# Editing a nanobody against a DUF4351 domain-containing protein

The target is a DUF4351 domain-containing protein from Pseudomonadota.

Target sequence: MPYVTSVERRATERGIQQGMQQGEEKVLERLLTRRFGPLSEATRQRLKNATLEQLERWTDNILDAATLEKVFKD

Starting nanobody, numbered sequentially rather than by an antibody scheme: QVQLVESGGGLVQPGGSLRLSCAASGFLFSIARLNWYRQVPGQGLEWVTSIHGSGRIRYADSVKGRFTVSRDNPKSTVSLQMNSLKPEDTGVYYCMAITLEGDELIHWGQGTQVTVSS

Structure prediction before any mutation:
């Protein structure tokens, strides 16, 4: 495996975190759309602005939530 | 074809332990979200725990401190160690996966019965 600098390593780690957030965002959007129908722009923006941890928590809520807003309860 | 097969259920006395296992195939296991749910008699389906692709783990309050979830990516297996079992833990335990792709995002196993009784 080729040697990488500490700067390259930190940039690679940031890219992986962004990719995981984007992946979780897309999965949650699909699950919410399937369960609750088309999402408002406000809801889409909420997903875009969320951290990876928030997206994972909300995904854990999705089967138990009776309404869209209950998915987002912490 | 996605398959999830649970095993390890059984009858145990209150205060006892069981270890459930879920063997998975047909999807990219290492990045999938793995979950345990249970169906308790007289109640609906209840989320128990999740282990996410990031490695982050969350537990329902009712099992926190007693249950431990783990995954073995090379073996495509997720496990649930259940300690200090109570009668209210009785139910059918389901392994569930959320995948990144395909027409079906949510996949269920067939379940394994856990009975906690004197």

All structures and binding changes here are computed predictions, not measurements.

## Round 1: R56→A and L105→I

Problem: What do R56→A and L105→I do to affinity for the target?

Solution: They sharply reduce predicted affinity, so the starting design remains the parent sequence. In the parent, R56 in CDR2 forms a salt bridge with target E56 and rests against target E53, while L105 in CDR3 lies against target R30 and L31. The variant has no reliable pose. Losing the charge pair, reshaping the hydrophobic contact, or both could be responsible.

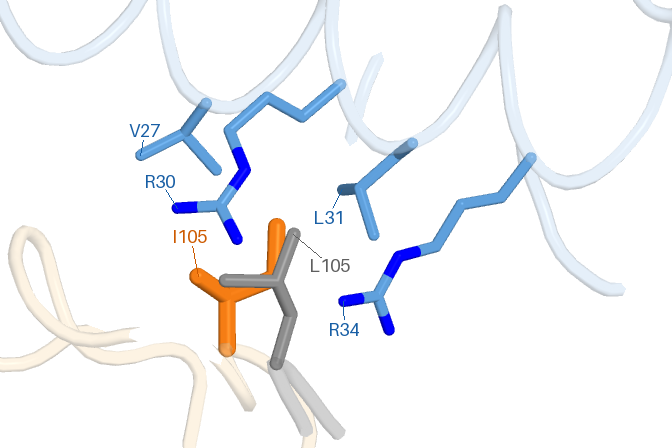
L105→I near target V27, R30, L31 and R34, with the old side chain gray, the new one orange and target residues blue. Here and below, any dashes link polar atoms that lie close in one sampled model; the text counts only contacts that most of the models share.

## Round 2: S54→L and E104→W

Problem: Would S54→L with E104→W be a gain or a loss for binding?

Solution: Neither one, by prediction, and the parent sequence stays. Position 54 in CDR2 trades a hydrogen bond to target E56 for hydrophobic contact with target M20 and L52, possibly an even exchange. Position 104 in CDR3 only grazes target R34 with either side chain.

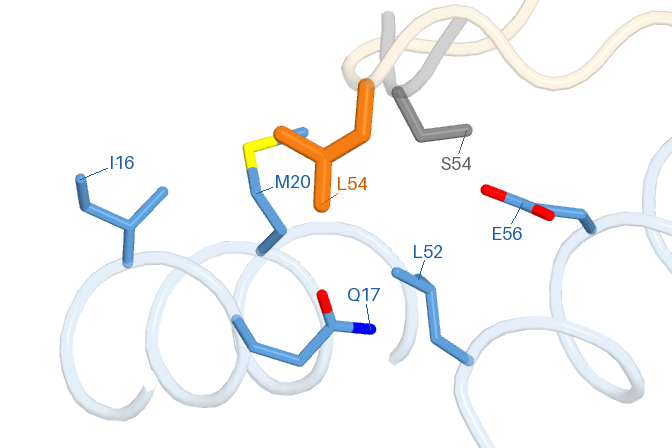
S54→L near target M20, L52 and E56.

## Round 3: D103→I and I106→P

Problem: Would you expect D103→I and I106→P to help this binder engage the target?

Solution: No, they are predicted to hinder engagement, and both are dropped. CDR3 loses the backbone hydrogen bond from position 103 to target R34, and position 106 keeps little of its contact with target L31. Binder E104 gains a salt bridge to target R30, but binder G102 and L105 lose their contacts, suggesting that the loop rearranges.

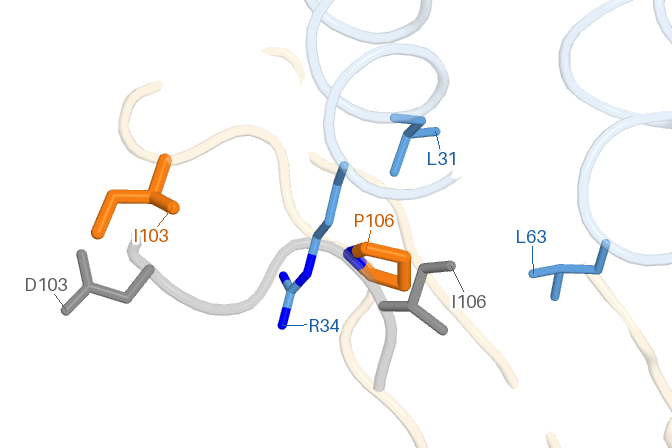
I106→P and D103→I near target L31, R34 and L63.

## Round 4: G53→D and L105→P

Problem: Does the variant with G53→D and L105→P bind more tightly than the parent sequence?

Solution: No, it is predicted to bind far less tightly and is set aside. G53 in CDR2 only brushes target M20, whereas binder L105 sits against target R30 and L31. The variant cannot be placed with confidence. Proline may distort CDR3, or aspartate may fit poorly beside the nonpolar methionine.

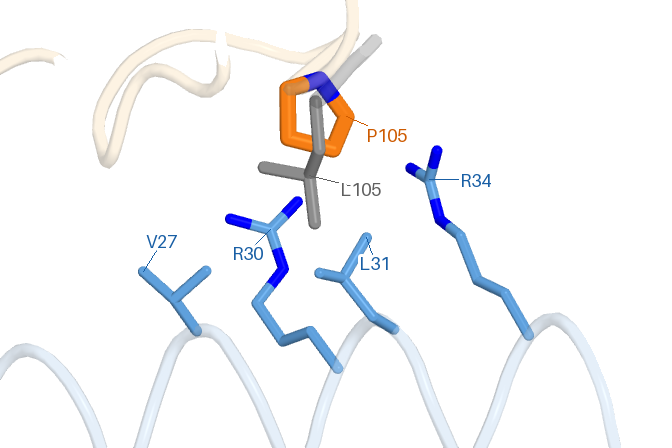
L105→P overlaid on the parent's pose, near target V27, R30, L31 and R34.

## Round 5: S50→H and L100→D

Problem: Any binding benefit from S50→H and L100→D?

Solution: None. The pair is a large predicted liability and is not kept. In the parent sequence, S50 in CDR2 hydrogen-bonds to target D60, and L100 in CDR3 meets target V27. No dependable pose emerges for the variant. Histidine may crowd the serine's site, or a negative charge may be unwelcome beside valine.

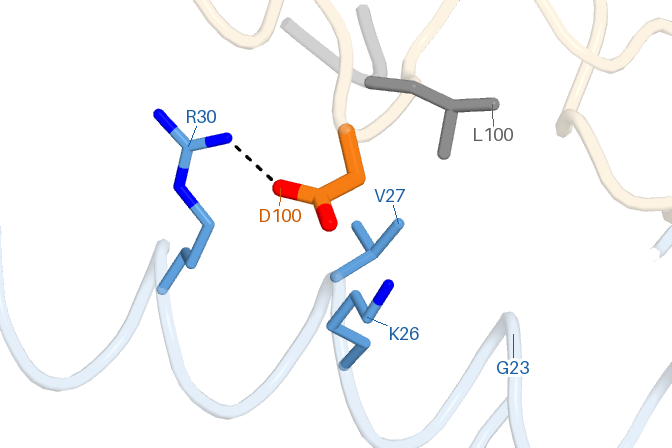
L100→D near target G23, K26, V27 and R30.

## Round 6: L100→H and E101→P

Problem: What do L100→H and E101→P do to the binder's affinity?

Solution: They raise predicted affinity, and this variant becomes the parent sequence. Before the edits, binder L100 leans on target V27 and binder E101 skims target R30. Neither new CDR3 residue holds a steady contact, so the contacts do not explain the gain.

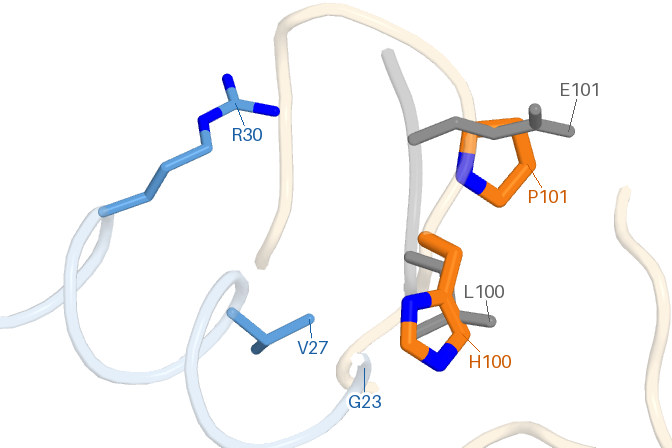
L100→H and E101→P near target G23, V27 and R30.

## Round 7: N35→V and G102→A

Problem: A basic question, but what do N35→V and G102→A do to affinity?

Solution: They reduce modelled affinity, so neither is kept. Position 35 in CDR1 loses a faint contact with target D60, and position 102 in CDR3 loses its backbone hydrogen bond to target R30. Binder R33 also shifts from target V27 to T59. Glycine may allow a backbone shape that alanine disfavors, though the two edits' effects cannot be separated.

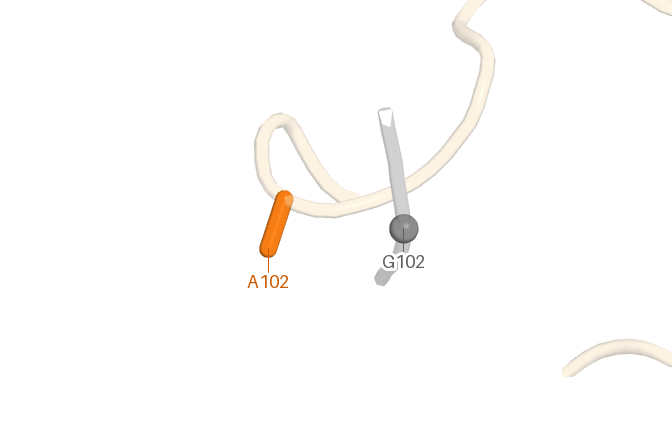
G102→A, with no target residue close enough to draw.

## Round 8: P101→E and E104→D

Problem: Would P101→E with E104→D be a gain or a loss for binding?

Solution: A predicted loss, and the parent sequence stands. In CDR3, position 101 has no stable contact either way, while D104 turns a glancing contact with target R34 into a salt bridge. Binder R33 and L105 also gain contacts with target T59 and V27, respectively. These additions leave the loss unexplained.

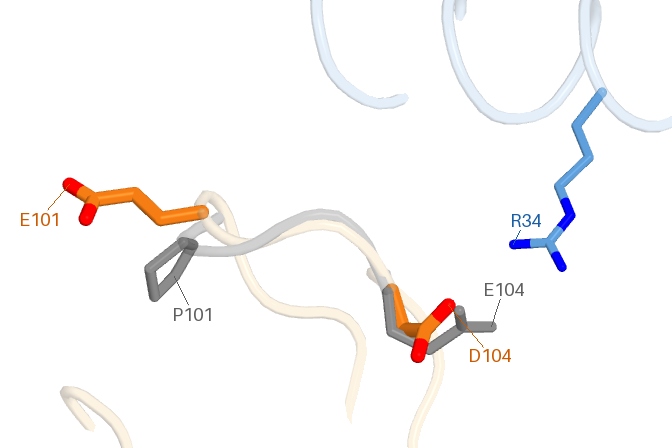
E104→D and P101→E, shown with target R34.

## Round 9: G53→W and I106→Y

Problem: Would you expect G53→W and I106→Y to help the binder engage?

Solution: No, they are expected to hinder engagement severely, and both are discarded. In the parent sequence, G53 lightly touches target M20 and binder I106 nestles against target L31. The variant finds no convincing pose, perhaps because one or both aromatic rings need more room than is available.

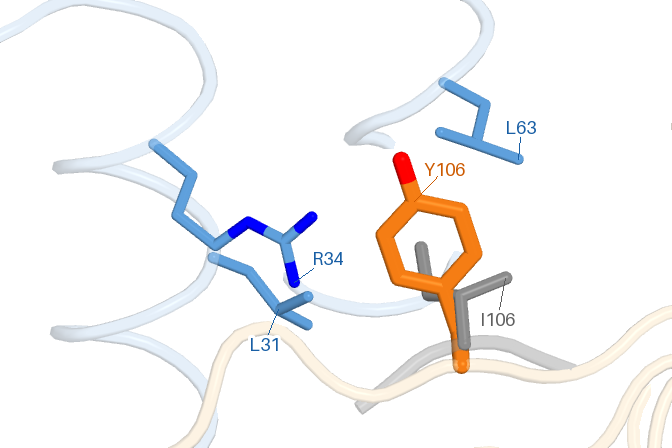
I106→Y overlaid on the parent's pose, near target L31, R34 and L63.

## Round 10: R33→A and P101→E

Problem: Does the variant with R33→A and P101→E bind more tightly than the parent sequence?

Solution: Yes, far more tightly by prediction, and it becomes the parent sequence. Position 33 in CDR1 gives up a salt bridge to target E24 and contact with target V27, while binder position 101 still has no steady partner. Binder H100 now hydrogen-bonds to target E24, and binder L105 reaches target V27. Removing the long arginine may let CDR3 settle onto this helical surface, although R33→A is not tested alone.

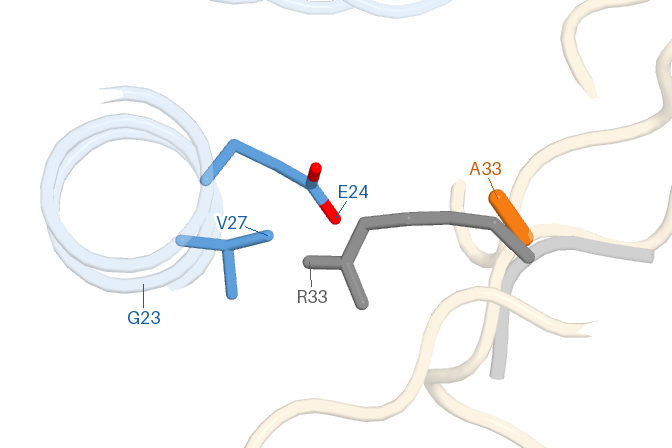
R33→A near target G23, E24 and V27.

## Round 11: H52→R and R58→Y

Problem: Any binding benefit from H52→R and R58→Y?

Solution: None. They carry a heavy predicted cost and are left behind. In the parent's CDR2, H52 lies against target E56 and hydrogen-bonds to target D60. Binder R58 runs along target R57 and D60, forming a salt bridge with the latter. The variant's placement is uncertain, but these edits plausibly disrupt the polar network around that aspartate.

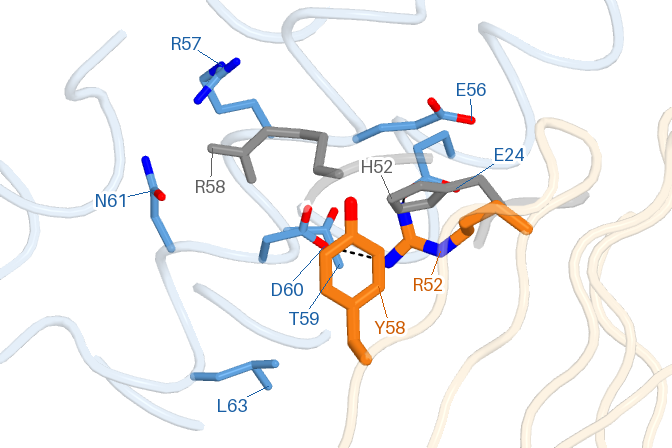
H52→R and R58→Y near target E56, R57, T59 and D60.

## Round 12: R56→Y and L105→Q

Problem: What do R56→Y and L105→Q do to the binder's affinity?

Solution: They greatly lower computed affinity, leaving the parent sequence unchanged. Tyrosine lacks the charge that pairs binder R56 with target E56, and glutamine puts a polar group where binder L105 meets target V27, R30 and L31. Either could matter, and there is no trustworthy pose to inspect.

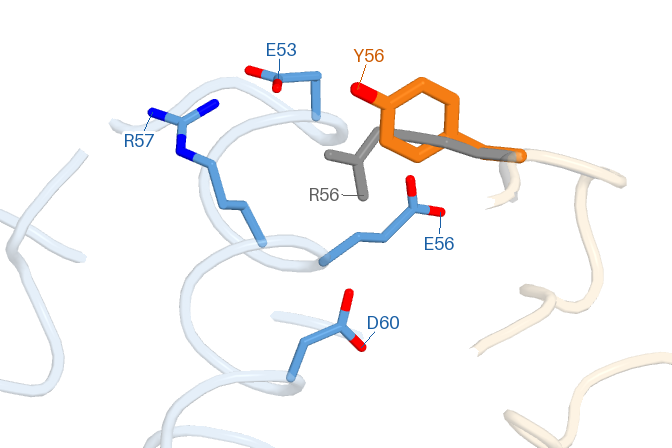
R56→Y overlaid on the parent's pose, near target E53, E56, R57 and D60.

## Round 13: R56→Y and R58→Y

Problem: What happens to affinity with R56→Y and R58→Y?

Solution: Predicted affinity falls steeply, so both arginines stay. In the parent sequence they form salt bridges with target E56 and D60, respectively. With neutral tyrosines, no clear binding arrangement appears, suggesting that this acidic patch favors positive charge in CDR2.

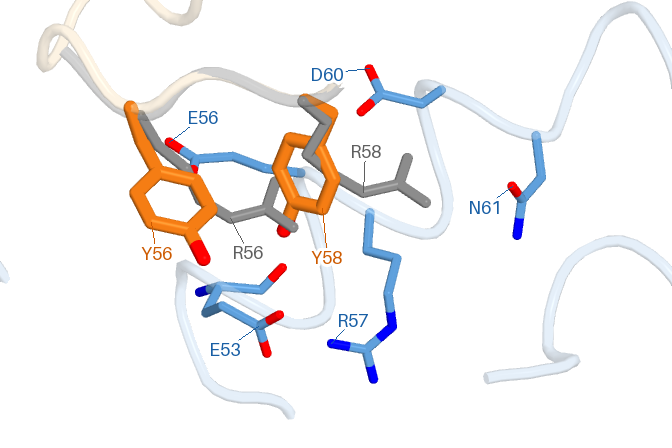
R56→Y and R58→Y overlaid on the parent's pose, near target E53, E56, R57 and D60.

## Round 14: H100→Y and E104→D

Problem: Would H100→Y with E104→D be a gain or a loss for binding?

Solution: A large predicted loss, and neither edit is kept. Binder Y100 retains histidine's hydrogen bond to target E24 and contact with target V27, and adds packing against that glutamate. The parent's E104 has a salt bridge to target R34, which the shorter D104 scarcely reaches, although binder D103 gains a backbone hydrogen bond there. The lost bridge is a doubtful explanation, since D104 forms it in round 8 and that variant also fares worse.

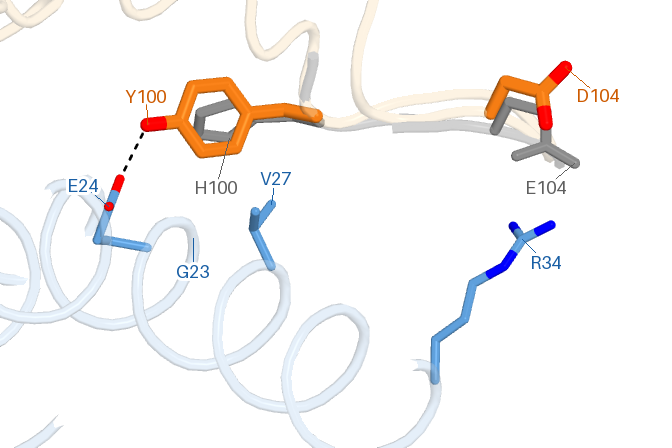
H100→Y and E104→D near target G23, E24, V27 and R34.

## Round 15: M96→L and I106→H

Problem: Would you expect M96→L and I106→H to help engagement?

Solution: No, they are predicted to hinder it greatly, and the parent sequence is retained. In CDR3, position 96 still grazes target L63 and position 106 still meets target L31. Binder I98, however, moves from target L31 to T59, and binder H100 presses against target E24. A more polar residue at 106 may disturb the hydrophobic cluster around target L31, though M96→L could contribute.

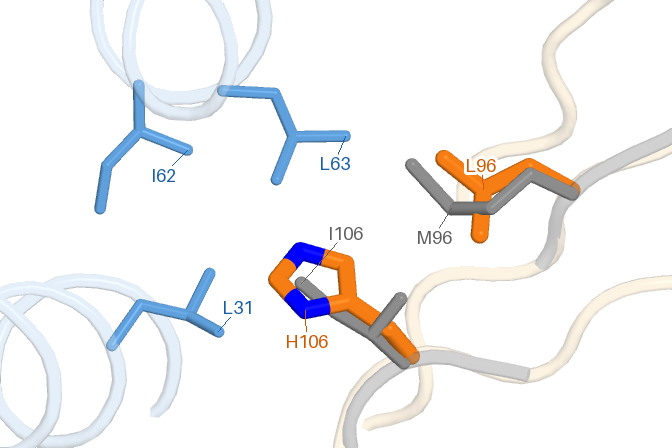
I106→H and M96→L near target L31, I62 and L63.

## Round 16: R58→L and E104→T

Problem: Does the variant with R58→L and E104→T bind more tightly than the parent sequence?

Solution: No, modelled binding is far weaker, and the edits are dropped. They remove the charges behind the salt bridges from binder R58 to target D60 and from binder E104 to target R34, and the variant has no well-defined pose. Losing R58 seems the likelier cause, since E104→W is tolerated in round 2, but that parent lacks the E104 bridge.

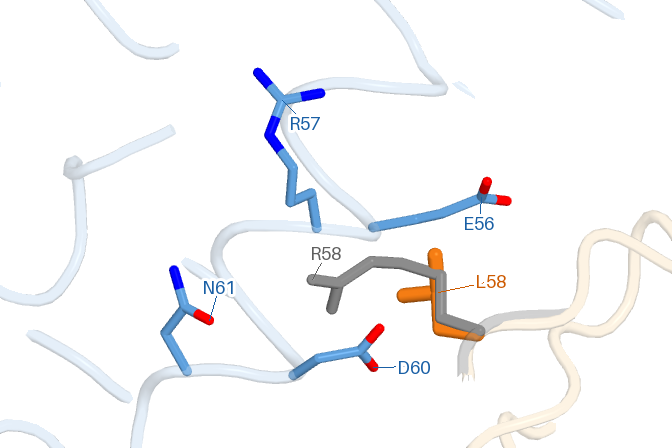
R58→L overlaid on the parent's pose, near target E56, R57, D60 and N61.

## The resulting design: R33→A and L100→H

The best design comes from round 10, with predicted binding far better than the start. It carries R33→A and L100→H, and position 101 is back to glutamate.

Final sequence: QVQLVESGGGLVQPGGSLRLSCAASGFLFSIAALNWYRQVPGQGLEWVTSIHGSGRIRYADSVKGRFTVSRDNPKSTVSLQMNSLKPEDTGVYYCMAITHEGDELIHWGQGTQVTVSS

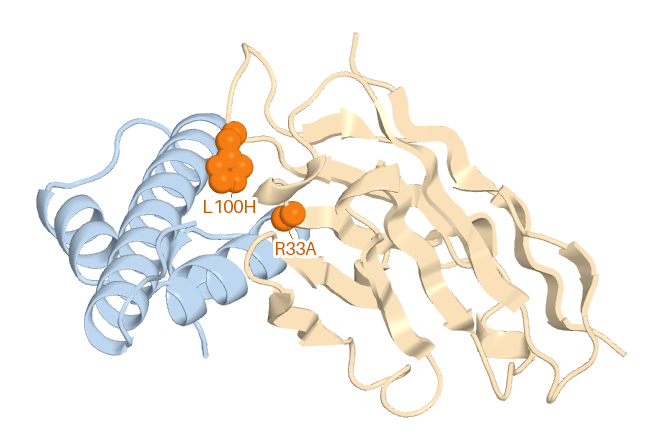
The whole final complex, with the target pale blue, the binder pale orange and side chains that differ from the start as orange spheres.

## What this target wants from a binder

The predictions favor a polar, positively charged CDR2 facing target E53, E56 and D60. Binder R56 and R58 supply salt bridges, while S50, H52 and S54 supply hydrogen bonds, with leucine apparently tolerated at 54.

They also favor aliphatic side chains around target V27 and L31, provided by binder I98, L105 and I106. In the framework, aromatic Y37 and W108 cover target L63, and binder W47 lies against target D60. A small residue at binder position 33, together with H100 and E101, accompanies the histidine's hydrogen bond to target E24. Binder G102 offers its backbone to target R30, and binder E104 pairs with target R34.

Because the edits come in pairs, blame for any single one is tentative. Still, the predictions argue against replacing binder R56, R58, L105 or I106, shortening E104 to aspartate, or enlarging G53 or G102. They also caution against judging a design by its salt bridges alone, since one variant gains a bridge and worsens while another gives one up and improves greatly.